The target is the bacterial addiction module toxin RelE.

Target sequence: MTQPLIVRAEAEADLAASKLWYDEQHEGLGARFVEEVDATFRRIEANPMAFSFVRGKLRRALVQRFPFGVFYVLTEPHIVVAAVLHAARDPRLWGKRQGAAR

Starting nanobody, numbered sequentially along the chain: QVQLVESGGGLVQAGASLRLSCAASGSSPSIIILLGGWYRQAPGKQRELVAAITSYRGRKNYADSVKGRFTISRDRAKNMVYLQMNSLKPEDTAVYYCNFVIEENGLLYESWGQGTQVTVSS

Folding the sequences together gives this model.
């Protein structure tokens, strides 16, 4: 049985901002970025425990072809995506978002 | 806090259809419903996911046992979630619970309905 995957408002805002930035660099690139993030969501749904912890209960799945990570926690019965951020961002930002997922 | 009201349950014969509705009441303009879903629990069994619809791109999840027979949908403006249940089987007999996962002022919480009985006779 598949656990529903929920995207927090802040994570959706991250995604929207990055999509816009990529579209400004090259027409259509933002859509490709979103496709890879969605594929990452599907990989998380298929095996939520497959990806390593990065801080506390926060796990990170790397987005293919883009230097981004999907940051999530498992809160039964749901998977909660707390952030979609550049993979090299300050670890303190990752930890901050983990607490907000409660 | 948001309170959920289910409607649409009842007693029907196998092969019939029912439509469940879930309404949020007491909501404020600042809430975001991140997930609306339906769970069910038959006597002596664990509560199981039936269907869910999320705010992100309208993504949907269905239990394998209901795929092709049940359809989840939502009305964002009315904060309503619906479950159309077609080709009902005796195995679908359960109490059906509405569940919303809500974000308000940066905090997540979930709310559950009181449950509505669906009984499917052979």
């Amino acid at each position: 049985m598949t656990q529903p995957l929920i995207v927090r408002a802040e994570a959706e805002a991250d995604l929207a901002a990055s999509k816009l930035w990529y579209d400004e660099q090259h027409e259509g690139l933002g859509a490709r970025f979103v496709e890879e993030v969605d594929a990452t969501f599907r990989r998380i749904e298929a095996n939520p425990m497959a990806f390593s912890f990065v801080r506390g209960k926060l796990r990170r799945a790397l987005v293919q072809r883009f230097p981004f990570g999907v940051f999530y926690v498992l809160t039964e019965p749901h998977i909660v995506v707390a952030a979609v951020l550049h993979a090299a961002r300050d670890p303190r930002l990752w930890g901050k978002r983990q607490g907000a997922a409660r | 806090q948001v309170q959920l009201v289910e409607s649409g349950g009842g007693l029907v014969q196998a092969g019939a259809s029912l439509r469940l509705s879930c309404a949020a009441s007491g909501s404020s303009p600042s809430i975001i419903i991140l997930l609306g879903g339906w769970y069910r629990q038959a006597p002596g069994k664990q509560r199981e996911l039936v269907a869910a619809i999320t705010s992100y791109r309208g993504r949907k999840n269905y239990a394998d046992s209901v795929k092709g027979r049940f359809t989840i949908s939502r009305d964002r403006a009315k904060n309503m979630v619906y479950l159309q249940m077609n080709s009902l089987k005796p195995e679908d007999t359960a109490v059906y619970y509405c569940n919303f996962v809500i974000e308000e002022n940066g905090l997540l919480y979930e709310s559950w309905g009181q449950g509505t009985q669906v009984t499917v006779s052979s």

The structures and binding effects described here are a model's predictions, plausible but never measured.

The first candidate, Y56M+R57K+N61D+V101N, is predicted to bind far worse than the starting design, which serves as the reference. In that design's CDR2, Tyr56 lies against the target's Val7, Glu12, Leu15 and Phe41 and hydrogen-bonds to Asp38, which also pairs with binder Arg57. Methionine offers neither the ring nor the hydroxyl, but the candidate cannot be placed reliably, so the cause is uncertain.

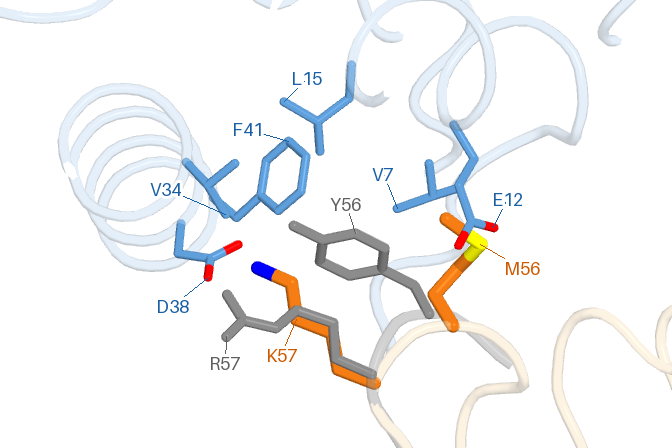
Y56M and R57K, overlaid on the earlier pose near target Leu15, Asp38 and Phe41, with old side chains gray, new ones orange and target residues blue. In every panel, a dashed line is a polar contact in that particular model; the text follows the consensus of the predictions, so the two can differ.

For L34F+R59M, the predicted effect is strongly negative. Leu34 in CDR1 rests on the target's Ile6, while Arg59 in CDR2 forms a salt bridge with the target's Glu45 that neutral methionine cannot make. No dependable complex emerges to show which change matters.

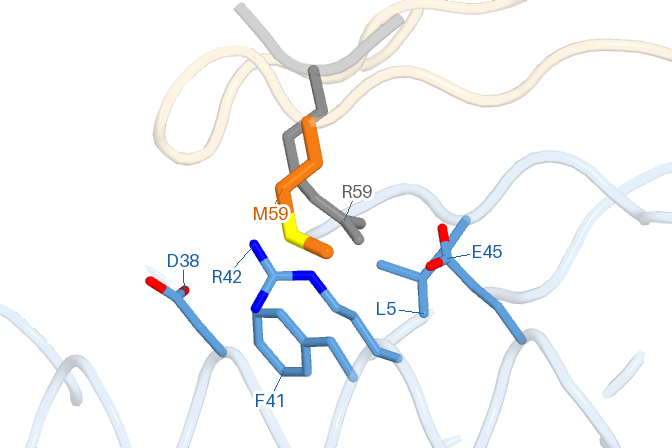
R59M near target Phe41, Arg42 and Glu45.

I32F+L34E+L35Y+V101R is expected to hurt badly. Binder Glu34 gains a salt bridge with the target's Arg8, and Tyr35 and Arg101 still touch the target's Ile6. However, CDR3 loses its hydrogen bonds from Glu103 to the target's Ala9 backbone and from Gly106 to Arg8. The bulkier side chains may push the loop out of position.

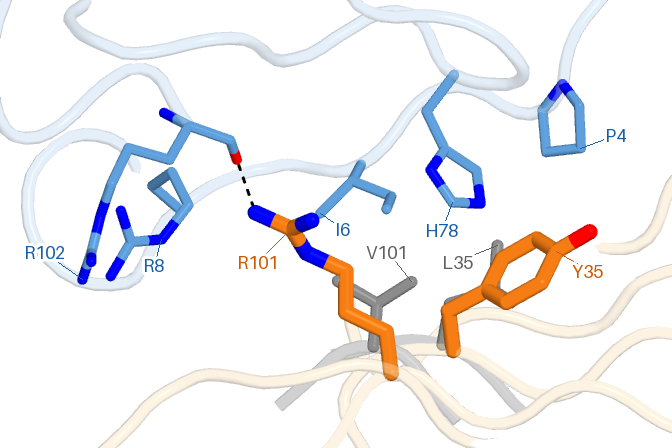
L35Y and V101R around target Pro4, Ile6 and His78.

L35I+N61D is predicted to bind much worse. Unlike leucine, Ile35 touches the target's Ile6 without reaching Pro4, and Asp61 meets the target's Met1. Binder Leu49 and Ala52 also leave the target's Pro4, and framework Tyr39 leaves Pro77, suggesting that this whole side of the interface shifts.

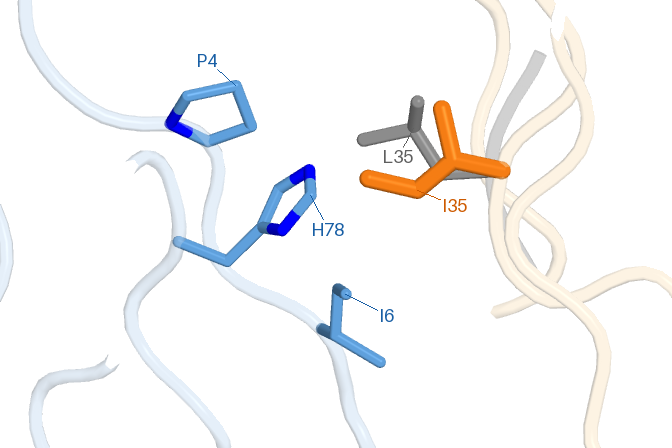
L35I beside target Pro4, Ile6 and His78.

With S28T+L107I, predicted binding is essentially unchanged, and the reference stands. Position 28 makes no lasting contact with either side chain, and residue 107 only grazes the target near Arg8 and Arg102. Conservative changes at the periphery seem to be tolerated.

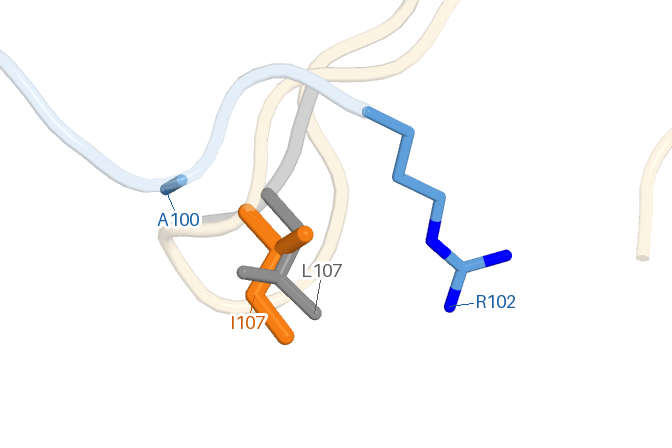
L107I near target Ala100 and Arg102.

L35D+Y56W has a large negative predicted effect. It puts a carboxylate where leucine meets the target's nonpolar Pro4 and Ile6, and enlarges the ring facing Leu15 and Phe41. Burying an unpaired charge is generally costly, though the model finds no convincing arrangement in which to judge either substitution.

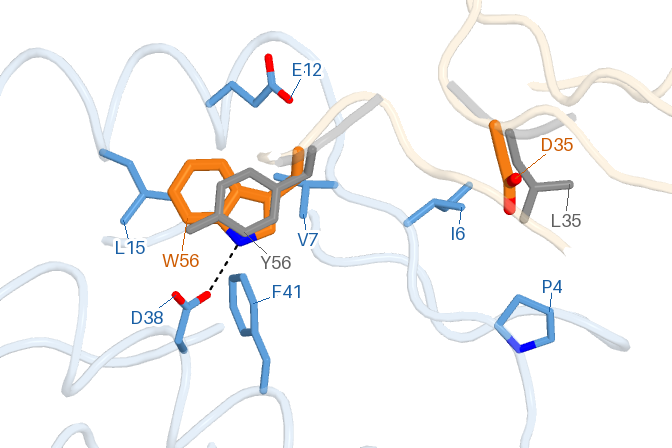
Y56W and L35D with target Pro4, Ile6, Leu15 and Phe41.

R57S+R59S+G106D+L107K is expected to weaken binding severely. The short, neutral serines lose the arginines' salt bridges to Asp38 and Glu45 on the target's helix. Binder Asp106 keeps the backbone hydrogen bond to the target's Arg8, and Lys107 remains peripheral, so the lost charge pairs are a plausible cause.

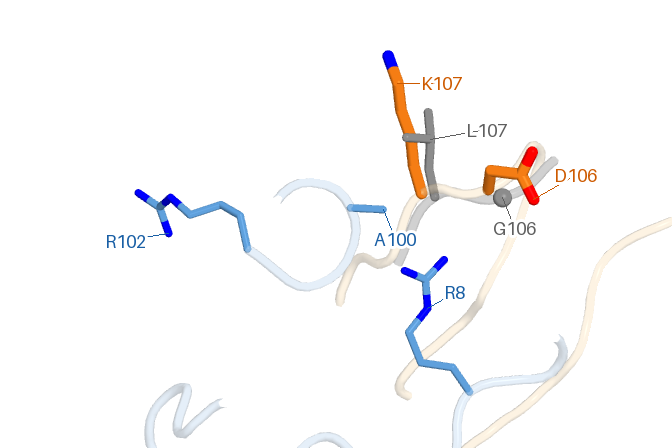
G106D and L107K near target Arg8, Ala100 and Arg102.

T54V+Y56W is predicted to bind better and becomes the reference. Thr54 only brushes the target's Leu5, whereas nonpolar Val54 settles against Ile6. Trp56 keeps the tyrosine's contacts, including the hydrogen bond to the target's Asp38, and its broader ring reaches Val34. Binder Arg57 also gains a salt bridge to the target's Glu35. Fuller hydrophobic packing may explain the gain, and the earlier loss with Trp56 now points toward Asp35.

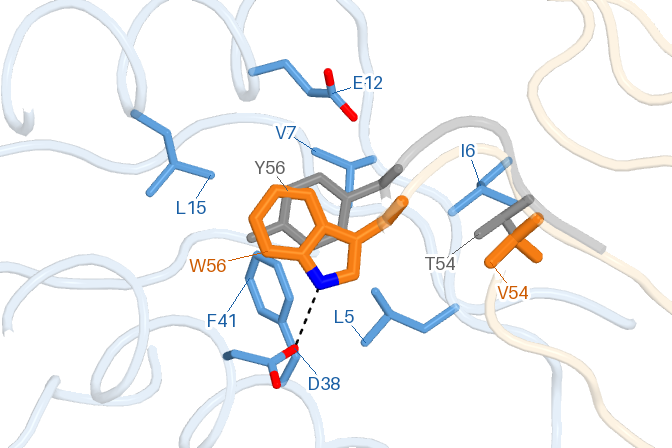
Y56W and T54V among target Ile6, Val7, Leu15, Asp38 and Phe41.

L34V+R57H+N61Y+E103D makes little predicted difference and is not kept. His57 gives up the salt bridges to the target's Glu35 and Asp38, while Tyr61 packs against Thr2 and Pro4 and hydrogen-bonds to Glu45 and the Leu5 backbone. These changes may offset each other. Binder Val34 still meets the target's Ile6, and Asp103 preserves the glutamate's bonds to Arg8 and Ala9.

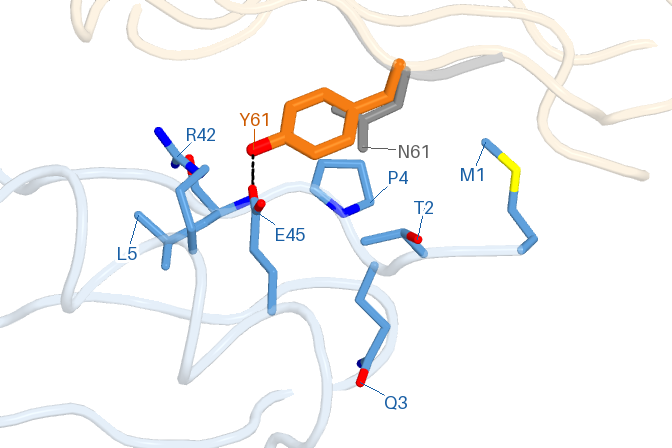
N61Y beside target Thr2, Pro4, Leu5 and Glu45.

Predicted binding also stays level with S55L+N61K+N99I+L108M, leaving the reference in place. Lys61 adds a hydrogen bond to the target's Thr2 and a salt bridge to Glu45, and Met108 covers the target's Arg8 and Val80 as leucine does. Binder positions 55 and 99 remain marginal. The contacts do not explain why the new bonds bring no gain.

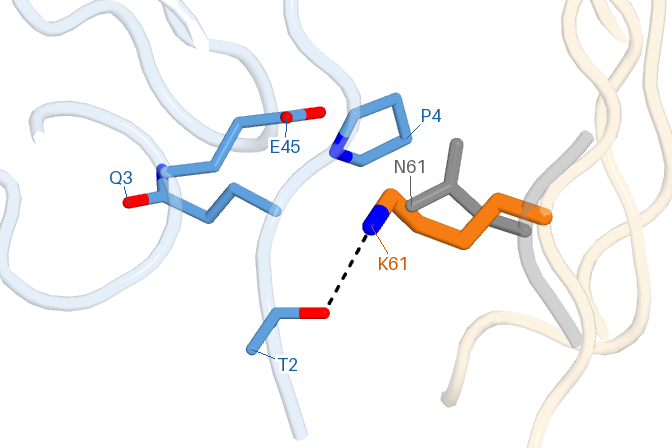
N61K with target Thr2, Gln3, Pro4 and Glu45.

L35G+V101A+I102Y+L107I is expected to help and is carried forward as the new reference. Gly35 and Ala101 largely withdraw from the target's Ile6, Tyr102 makes no lasting contact, and Ile107 stays at the edge. Meanwhile, binder Leu108 gains packing on the target's Ile6, Trp112 on Pro77 and Arg59 on Glu45. Smaller residues may let their neighbors settle closer, although no single substitution can be credited.

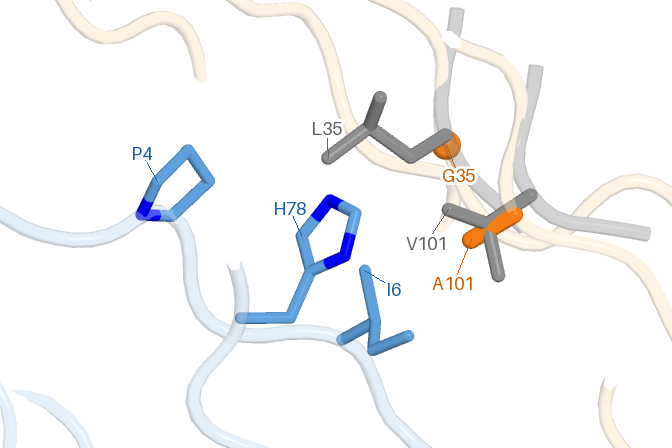
L35G and V101A facing target Pro4, Ile6 and His78.

The predicted effect of I32F+N61S+N99D+G106T is sharply negative. Asp99 gains a hydrogen bond to the target's His78, and Thr106 retains the backbone bond to Arg8, but Phe32 and Ser61 lose touch with the target. Binder Glu103 no longer packs against the target's Ala9, nor Arg59 against Glu45. Replacing the flexible glycine may strain CDR3.

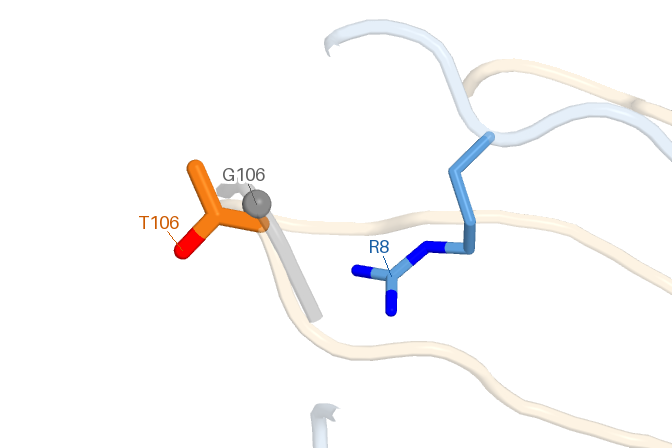
G106T next to target Arg8.

N61D+G106F is predicted to bind worse. Asp61 brings a negative charge close to the target's Glu45, and binder Arg59 loses its packing there. Phe106 keeps the backbone bond to the target's Arg8, but binder Leu108 leaves Ile6. Charge repulsion and a distorted loop could both contribute.

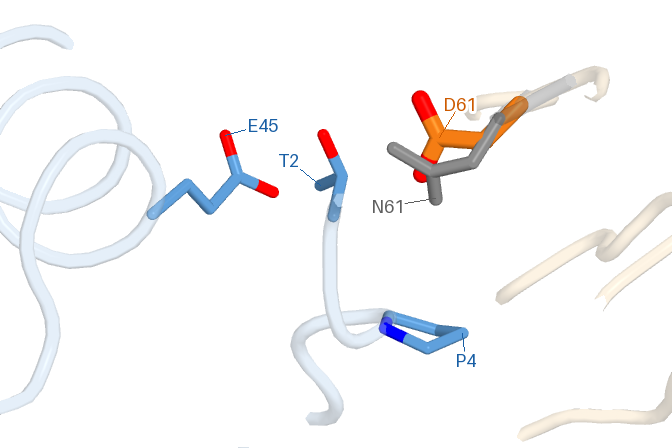
N61D near target Thr2, Pro4 and Glu45.

L34Y+S55T+W56N+N99H is expected to hurt greatly. Small, polar Asn56 abandons the tryptophan's contacts with the target's Val7, Leu15, Val34 and Phe41, along with the hydrogen bond to Asp38. That loss probably outweighs Tyr34's new hydrogen bond to the target's Ala9 backbone and His99's packing on Pro77.

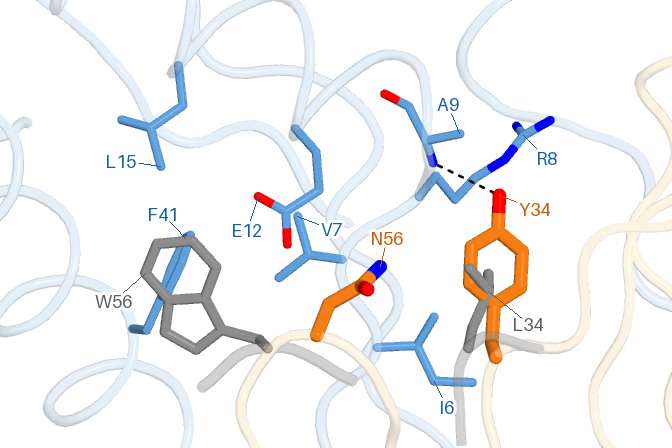
W56N and L34Y with target Ile6, Val7, Ala9, Leu15 and Phe41.

For L34Y+R59W+E103Q+L108Q, the prediction is far worse binding. The substitutions remove the charges that pair with the target's Glu45 and Arg8, and put a polar amide in place of the leucine covering Ile6 and Val80. Any of these could matter, but the modelled complex is too uncertain to tell.

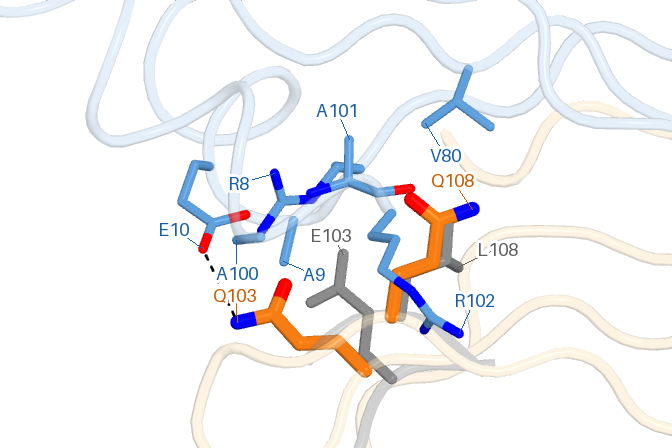
L108Q and E103Q near target Arg8, Ala9 and Val80.

V54T+R57I+N99R+I107P has a strongly negative predicted effect. Thr54 loses the valine's packing on the target's Ile6, Ile57 cannot pair with Glu35 or Asp38, and binder Trp56 loses its hydrogen bond to Asp38. Arg99 gains a hydrogen bond to the target's His78, apparently too little to compensate for the loosened CDR2.

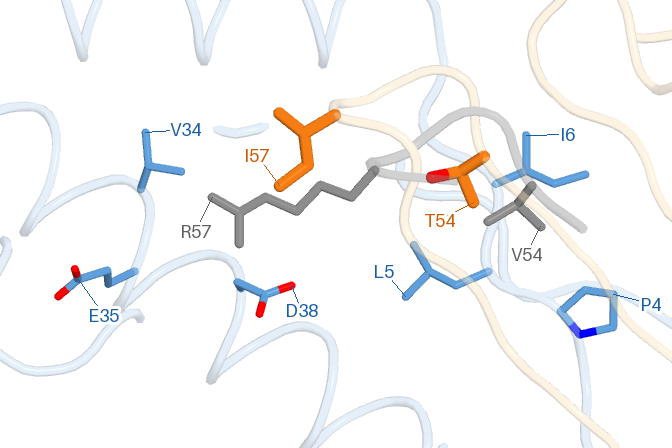
R57I and V54T near target Ile6, Glu35 and Asp38.

The best design overall carries L35G+T54V+Y56W+V101A+I102Y+L107I. It is predicted to bind far better than the start, with a confidently modelled interface.

Final sequence: QVQLVESGGGLVQAGASLRLSCAASGSSPSIIILGGGWYRQAPGKQRELVAAIVSWRGRKNYADSVKGRFTISRDRAKNMVYLQMNSLKPEDTAVYYCNFAYEENGILYESWGQGTQVTVSS

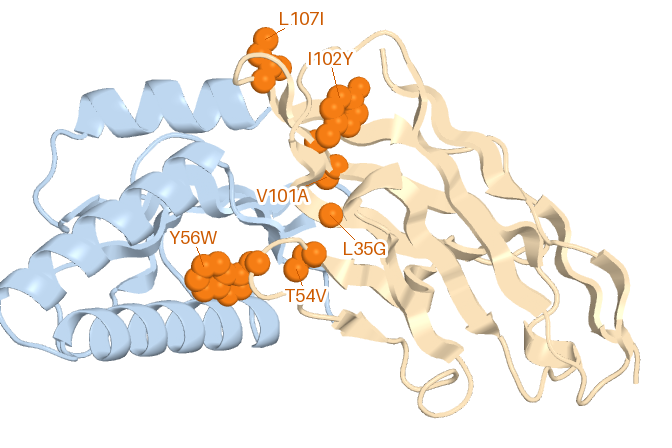
The whole final complex, with the target pale blue, the binder pale orange and the side chains that differ from the start as orange spheres.

Against RelE, the predictions favor a large aromatic residue at binder position 56, able to cover the target's Val7, Leu15, Val34 and Phe41 while hydrogen-bonding to Asp38. Arginines at 57 and 59 complement the target's Glu35, Asp38 and Glu45. Every candidate replacing Arg59 fares much worse, and losing Arg57 is tolerated only in the candidate that also gains Tyr61.

The target's Ile6 is best surrounded by nonpolar side chains at binder positions 34, 54 and 108, apparently with small residues at 35 and 101. An acidic residue at 103 and glycine at 106 suit the target's Arg8 and Ala9. Binder Leu49 and Ala52 cover the target's Pro4, Tyr39 and Trp112 cover Pro77, and Glu110 hydrogen-bonds to His78.

Because the substitutions come in groups, the cautions are inferences: avoid bulk or charge at 35 and 101, aspartate at 61, and loss of the ring at 56. An added hydrogen bond or salt bridge at the rim does not by itself promise better predicted binding.